The starting design was a 72-residue helical minibinder directed at a BON domain-containing protein from Paraburkholderia. All structures and binding outcomes described here came from computation, not experiment.

Target sequence: MQNSKLITAVLAAALLAAASAYAQESSDATQSPPPLQKKVLRAQNRQTEHAVRKALTATKGLNSSGVVVLAKNGAVTLEGSVPEESQIALAQNAAQGVAQAKSVTNRLTVKEPGN

Starting binder sequence: SMRERIERLKRIRNRGLRRIRRRLRRGEMPPAEAASALRVADELQERLEELEEDEVEDLIDLFELFMNFVRN

This is the structural model for those sequences.
């Protein structure tokens, strides 16, 4: 059984459920989001990722070709690499300027082209 | 079919992961880079398991960026 990815999704859902877990413990209701609602939530995450990507590509002096943008419910994580250390801060600032990005976790490293 | 395409992408991801783990074991990859690649691979797996056919285009950029970890 491939349940390892459920832990990642459960962590995101647990943040949402922490606000709602006090409301009730339903014994006969299926309260998981409907499949269409999950699709809408995924689309919102993709829109946030696209907005951050656009801000990165518009940033002068930033080579973002090695940057991966992940967004979940407004929490943005930057993964991957940039060719110069000064570009880590440029990427942070660009992502923080995006309205949909409620938080930015910067995990970028430096990797020179051609290594 | 869409299912066959998804399964092929899963196989490509798994091969990339094996290469990343091998490079890490050999000291050929910085641990921080390997951790980043593993987190991206987990996100790819999650999306491959939950995506509908009309969401596949959203996956392409993420998959291409993951392959940068595999190639480099």
């Amino acid at each position: 059984m491939q349940n390892s990815k459920l832990i990642t999704a459960v962590l995101a859902a647990a943040l949402l459920a922490a606000a709602s877990a006090y409301a009730q413990e339903s014994s006969d209701a299926t309260q998981s989001p409907p499949p269409l609602q999950k699709k809408v939530l995924r689309a919102q995450n993709r829109q946030t990722e696209h907005a951050v990507r656009k801000a990165l590509t518009a940033t002068k002096g930033l080579n973002s070709s090695g940057v991966v943008v992940l967004a979940k419910n407004g929490a943005v994580t930057l993964e991957g690499s940039v060719p110069e250390e000064s570009q880590i801060a440029l990427a942070q600032n660009a992502a923080q300027g995006v309205a949909q990005a409620k938080s930015v976790t910067n995990r970028l490293t430096v990797k020179e082209p051609g290594n | 079919s869409m299912r066959e395409r998804i399964e092929r992408l899963k196989r490509i991801r798994n091969r990339g992961l094996r290469r990343i783990r091998r490079r890490l074991r050999r000291g050929e990859m910085p641990p921080a880079e390997a951790a980043s690649a593993l987190r991206v691979a987990d996100e790819l797996q999650e999306r491959l398991e939950e995506l509908e056919e009309d969401e596949v285009e959203d996956l392409i950029d993420l998959f291409e960026l993951f392959m940068n970890f595999v190639r480099n």

The binder sat on the target mainly through its second and third helices. Along the second, Glu33, Arg39 and Glu43 formed salt bridges with target Lys111, Glu79 and Lys72, respectively. Acidic residues around the following loop faced a basic target helix bearing Lys39, Arg42 and Arg46. On the third helix, Leu62 and Leu65 rested on Leu70 and Val68 of a target strand. Each design was compared with the current lead, initially this starting sequence.

## Design 1: Arg39→Asp

Binder Arg39, in the second helix, paired with target Glu79 and lay against target Arg107 despite their shared charge. With aspartate there, predicted binding was much weaker. No reliable pose emerged, plausibly because the swap replaced attraction to Glu79 with repulsion.

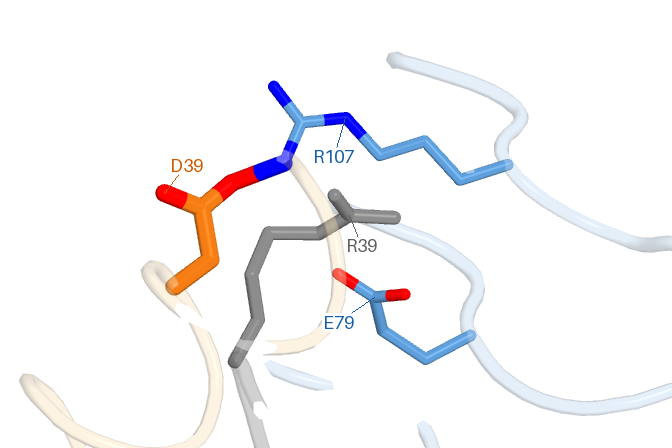
Arg39→Asp near target Glu79 and Arg107, with the old side chain in gray, the new one in orange and target residues in blue. Only one of the repeated predictions is pictured each time, with dashes for its possible hydrogen bonds; the text follows the consensus of the predictions, so the two can differ.

## Design 2: Arg39→Lys

Lysine kept the positive charge of the arginine that had bridged to target Glu79. Predicted binding was weaker. In a shifted pose, the lysine lay against target Leu70 and Thr77 without forming the bridge, suggesting that arginine's reach and broad guanidinium group mattered as well as its charge.

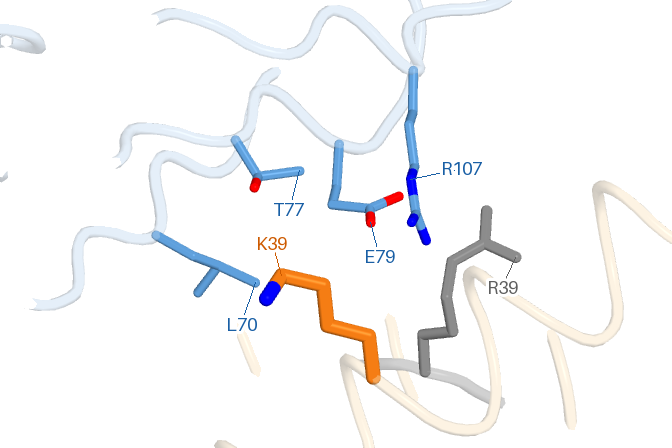
Arg39→Lys with target Leu70, Thr77, Glu79 and Arg107.

## Design 3: Glu33→Ser

Binder Glu33, early in the second helix, formed a salt bridge with Lys111 in a target loop. Serine weakened predicted binding considerably. The model found no dependable pose, and the short, neutral side chain had probably removed an anchoring charge pair.

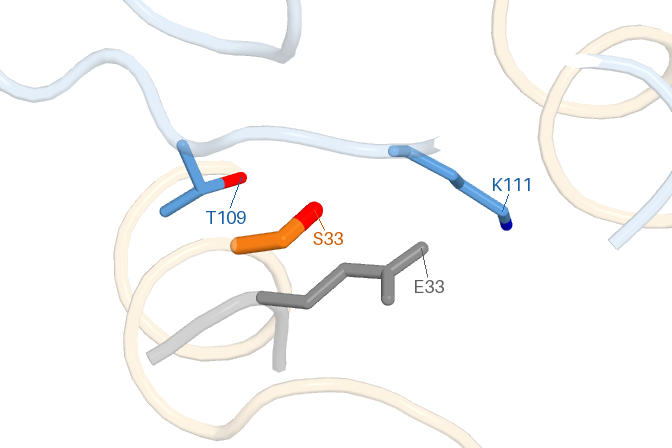
Glu33→Ser, laid onto the earlier pose, with target Thr109 and Lys111.

## Design 4: Arg13→Glu

This swap reversed a charge in the binder's first helix, where Arg13 had no lasting target contact. The result was weaker predicted binding. Glutamate made no steady contact either, but the pose moved, and binder Arg47 and Glu50 lost contacts with target Arg46 and Arg42, respectively. Any effect was presumably indirect.

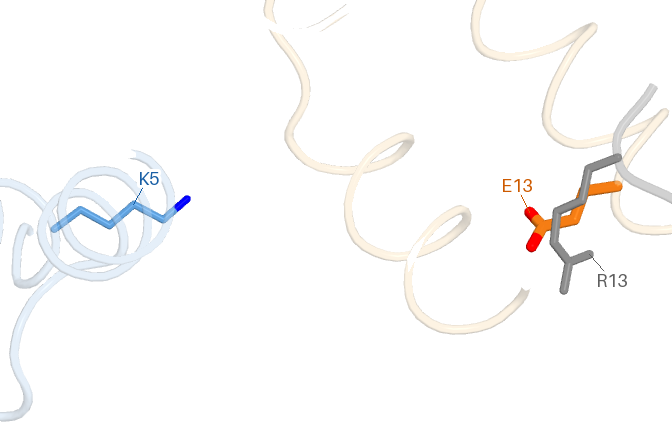
Arg13→Glu with target Lys5.

## Design 5: Arg26→Ser

Binder Arg26, late in the first helix, also lacked a steady partner on the target. With serine, predicted binding was stronger, and this design became the current lead. Serine gained no contact, while the pose shifted and binder Glu43 lost its bridge to target Lys72. The contacts did not explain the improvement.

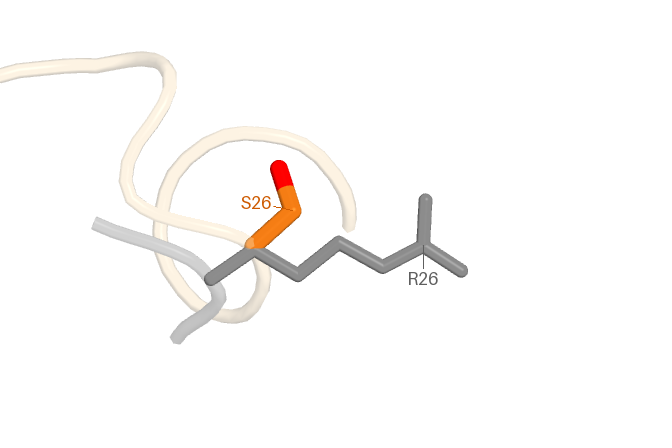
Arg26→Ser, with no target residue close enough to draw.

## Design 6: Arg39→His

In the Ser26 lead, binder Arg39 still bridged to target Glu79 and leaned on target Arg107. Histidine made predicted binding far weaker. It touched target Thr77 and hydrogen-bonded to Glu79, but the pose shifted and binder Ser36, Asp54 and Asp58 lost contacts. A shorter, largely neutral ring apparently could not replace the salt bridge.

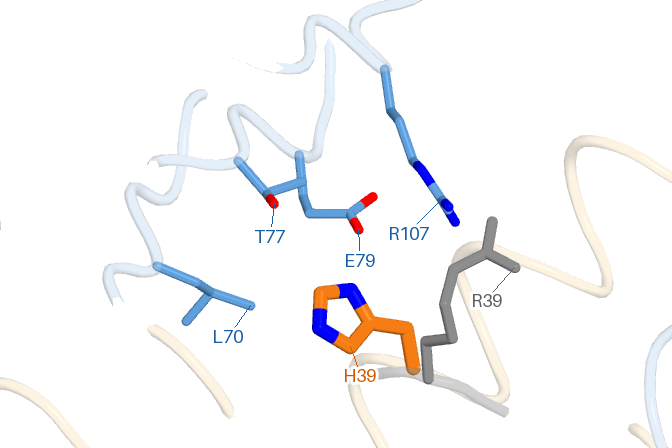
Arg39→His, with the old binder laid onto the new pose, near target Thr77, Glu79 and Arg107.

## Design 7: Glu50→Gln

At the end of the second helix, binder Glu50 paired with target Lys38 and Arg42 and made a backbone hydrogen bond to the latter. Predicted binding weakened with glutamine. The amide still hydrogen-bonded to and lay against Arg42, but the salt bridges were gone. Since the side chains are similar in shape, the lost charge was the likely cause.

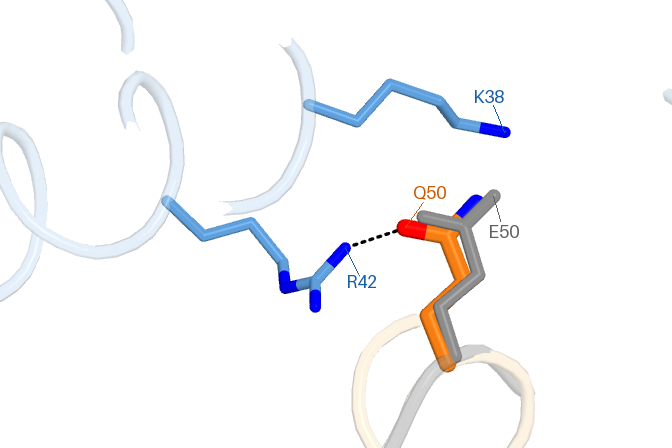
Glu50→Gln, with the old binder laid onto the new pose, near target Lys38 and Arg42.

## Design 8: Gln45→Glu

Binder Gln45 lay in the second helix without consistently touching the target. Making it acidic gave weaker predicted binding. The pose shifted, but glutamate found no partner, leaving the reason unclear.

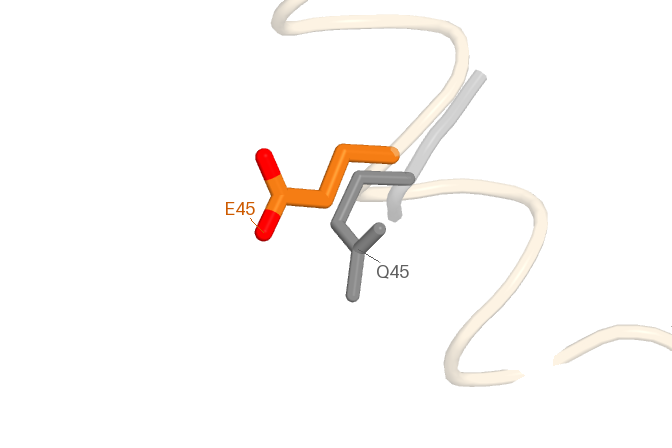
Gln45→Glu, with no target residue near enough to show.

## Design 9: Asn72→Asp

The binder's last residue, Asn72, only grazed target Lys111 and Asn115. Predicted binding was weaker with aspartate. It brushed Lys111 without forming a salt bridge, and such marginal contacts offered little explanation.

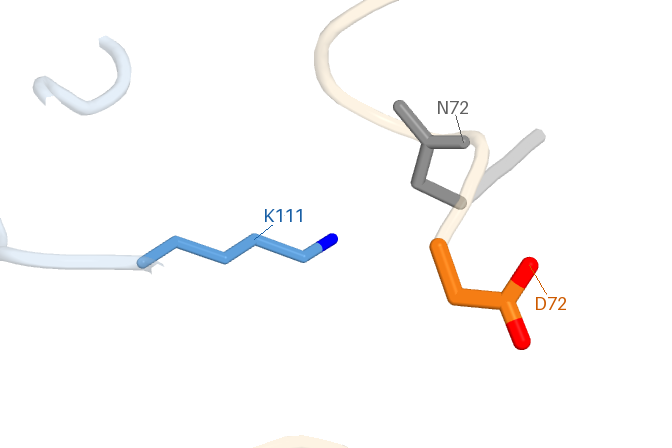
Asn72→Asp beside target Lys111.

## Design 10: Leu62→Ala

Binder Leu62, in the third helix, rested on target Leu70. Trimming it to alanine left predicted binding essentially unchanged, and the current lead was retained. Alanine made no steady contact. In the shifted pose, however, binder Leu65 reached target Arg53 and binder Phe69 made a backbone hydrogen bond to target Lys111, perhaps offsetting the loss.

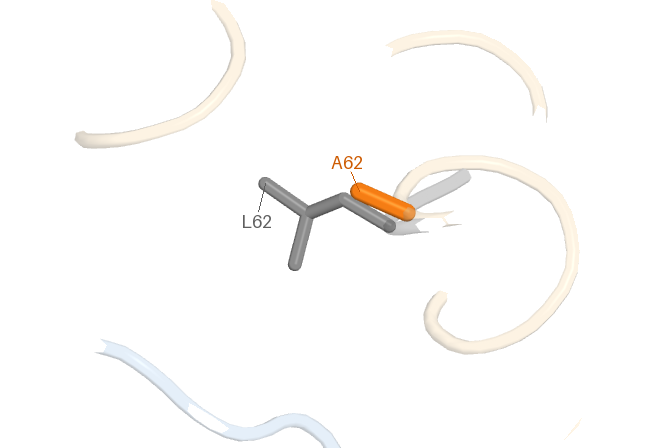
Leu62→Ala, with the old binder laid onto the new pose and no target residue close enough to draw.

## Design 11: Leu62→Arg

The same leucine, in contact with target Leu70, was next exchanged for a long, charged residue. Predicted binding became much weaker. Arginine formed a salt bridge with target Glu49, but the accompanying shift brought binder Asp58 near that same negative charge and loosened binder Glu52 from target Lys39. The site seemed to tolerate lost bulk better than a large cation.

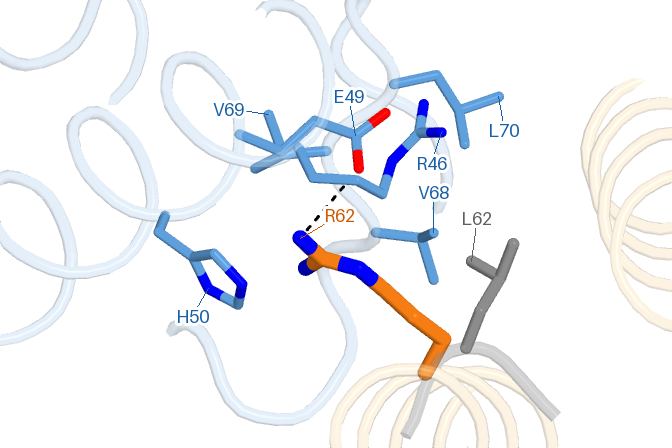
Leu62→Arg among target Arg46, Glu49, His50 and Leu70.

## Design 12: Glu33→Trp

Here a large aromatic residue replaced the glutamate paired with target Lys111. Predicted binding was far weaker. Tryptophan lay against the lysine, but the pose moved and binder Ser36 lost its hydrogen bond to the backbone of target Gly80. Together with the serine result, this suggested a need for negative charge that packing could not meet.

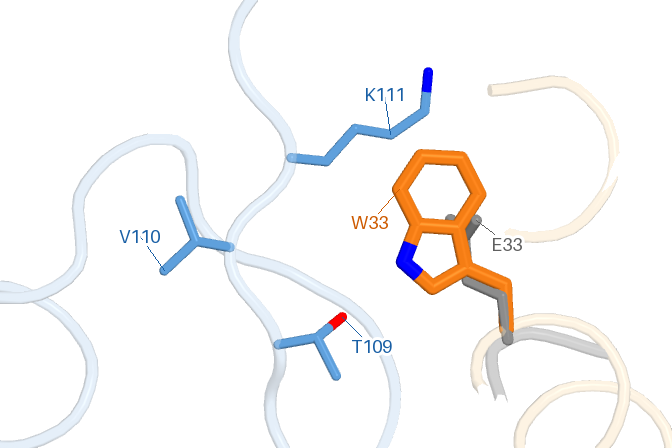
Glu33→Trp, with the old binder laid onto the new pose, near target Thr109, Val110 and Lys111.

## Design 13: Asp58→Thr

Binder Asp58, in the third helix, lay against target Arg46 and hydrogen-bonded to target His50. Threonine sharply weakened predicted binding. It only skimmed target Arg53 and Val68, and the shifted binder also lost the distant bridge from its Glu33 to target Lys111. The carboxylate had probably helped to position the binder along the basic helix.

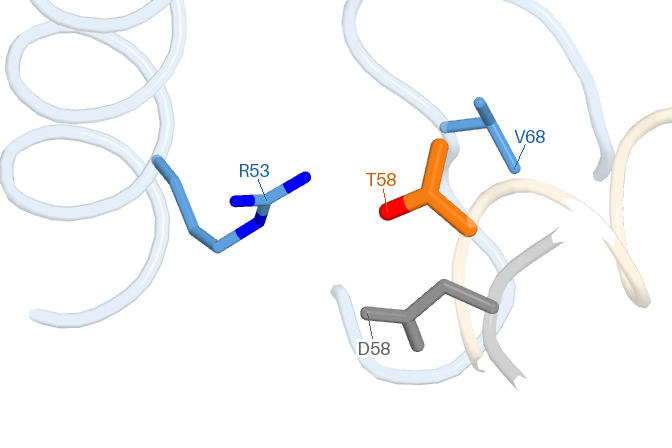
Asp58→Thr, with the old binder laid onto the new pose, near target Arg53 and Val68.

## Design 14: Leu65→Gln

Further along the third helix, binder Leu65 sat against target Val68. Glutamine gave stronger predicted binding and joined Ser26 in the current lead. It kept the Val68 contact, reached target Arg53 and hydrogen-bonded to the backbone of target Val69, while binder Phe69 also settled onto Val68. An amide may have suited this site by satisfying an exposed backbone group on the strand.

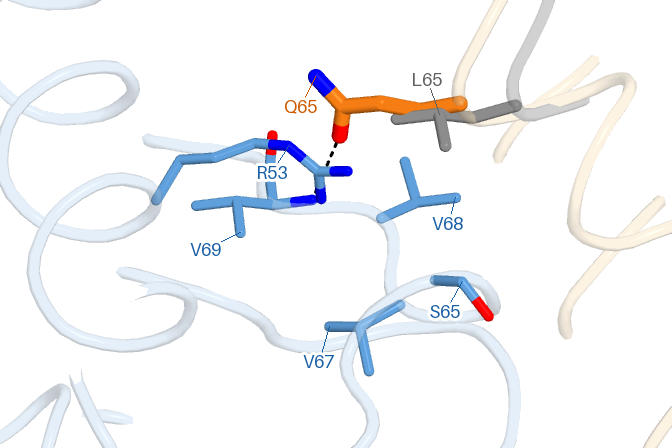
Leu65→Gln with target Arg53, Val68 and Val69.

## Design 15: Glu52→Ser

Binder Glu52, in the loop between the second and third helices, formed salt bridges with target Lys39 and Arg42. With serine, predicted binding was greatly weakened. No trustworthy pose was obtained, consistent with the acid having tethered this loop to the target's basic helix.

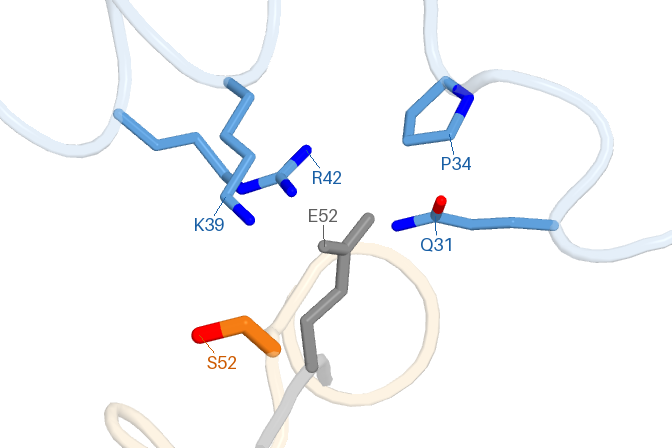
Glu52→Ser, laid onto the earlier pose, with target Pro34, Lys39 and Arg42.

## Design 16: Glu43→Leu

In the current lead, binder Glu43 rested on target Leu70 from the second helix. Leucine produced weaker predicted binding. It kept that contact, but binder Glu50 and Glu52 lost their bridges to target Arg42, and binder Asp58 lost its hydrogen bond to target His50. These losses may have outweighed the better hydrophobic match and the contacts gained elsewhere.

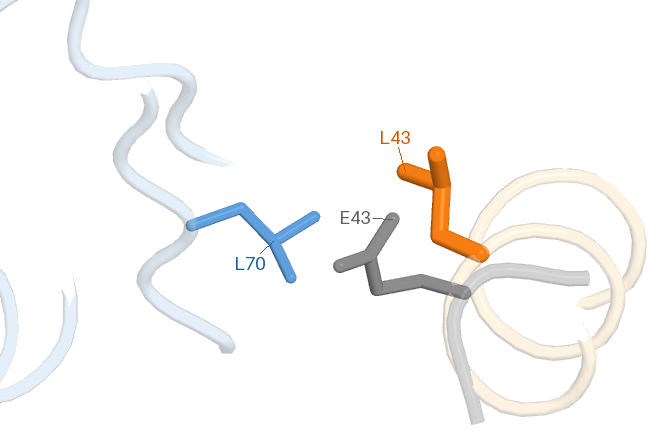
Glu43→Leu against target Leu70.

## Design 17: Arg5→Val

Binder Arg5, early in the first helix, had no persistent target contact. Predicted binding strengthened with valine, which was carried forward alongside Ser26 and Gln65. Valine also made no steady contact, and the shifted pose lost the bridge from binder Glu52 to target Arg42. Less positive charge might have suited a basic target, but the contacts gave no direct explanation.

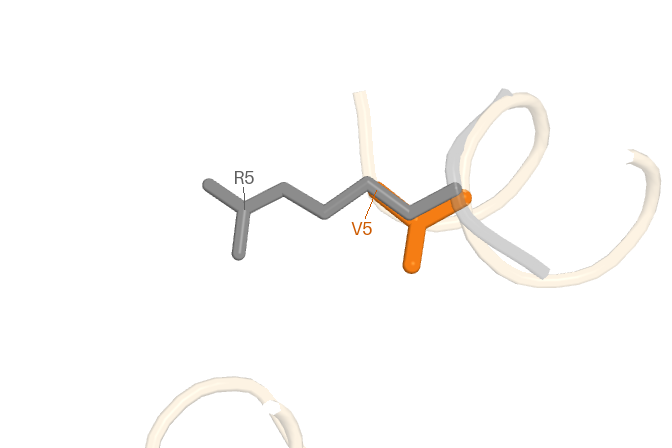
Arg5→Val, with the old binder laid onto the new pose and no target residue close enough to draw.

## Design 18: Glu28→Ala

Binder Glu28, in the loop after the first helix, made only glancing contact with target Lys111 and Asn115. Alanine made no appreciable difference to predicted binding and was not kept. It had no steady partner, so the original contacts had probably contributed little.

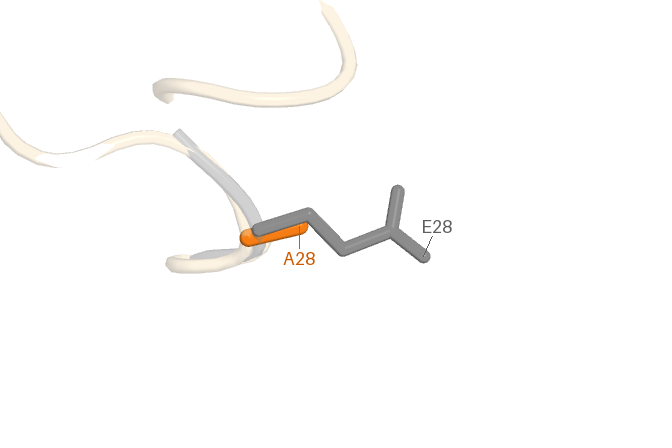
Glu28→Ala, with no target residue near enough to show.

## Design 19: Gln65→Leu

This swap restored leucine where binder Gln65 had touched target Val68 and hydrogen-bonded to target Arg53 and the Val69 backbone. Predicted binding stayed about the same, and glutamine was retained. Leucine contacted only Val68, in a different pose. Glutamine's earlier advantage was therefore uncertain, or dependent on a background that now included Val5.

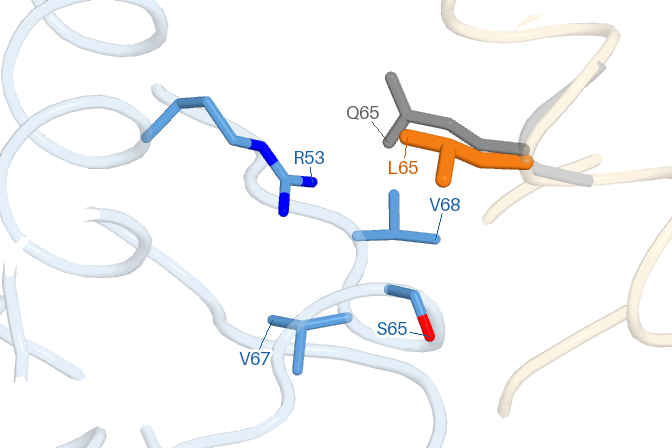
Gln65→Leu, with the old binder laid onto the new pose, near target Arg53, Val67 and Val68.

## The final design and the target's preferences

The best design overall was design 17, carrying Arg5→Val + Arg26→Ser + Leu65→Gln. Its predicted binding was much stronger than that of the starting design, and its interface was modelled with confidence.

Final binder sequence: SMREVIERLKRIRNRGLRRIRRRLRSGEMPPAEAASALRVADELQERLEELEEDEVEDLIDLFEQFMNFVRN

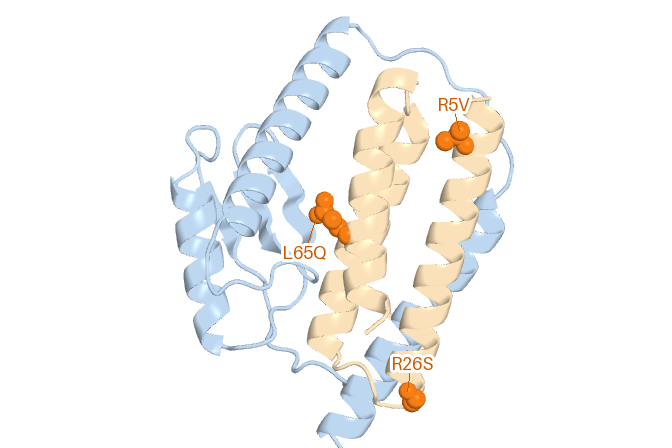
The final complex, with the target in pale blue, the binder in pale orange and side chains that differ from the start as orange spheres.

In this model, binder Leu17, Arg21, Leu24, Pro31 and Leu38 also lay against the target's hydrophobic N-terminal helix, between Leu11 and Tyr22, although none of these binder positions was varied.

The predictions chiefly favored well-placed charges. On the binder, these were glutamate at 33 for target Lys111, arginine at 39 for target Glu79, glutamates at 50 and 52 for the basic patch around target Lys39 and Arg42, and aspartate at 58 for target Arg46 and His50. Near the target strand bearing Val68 and Leu70, they favored glutamate over leucine at binder position 43, accepted leucine or alanine at 62, and gave glutamine at most a conditional edge over leucine at 65.

The swaps to avoid, by these predictions, were removal of those key charges, even lysine for arginine at 39, and introduction of arginine at 62. Away from the main contacts, replacing binder Arg5 and Arg26 with smaller neutral residues was favored, whereas new acids at 13, 45 and 72 were not. The modelled target thus rewarded specific charge pairs rather than a generally more acidic binder.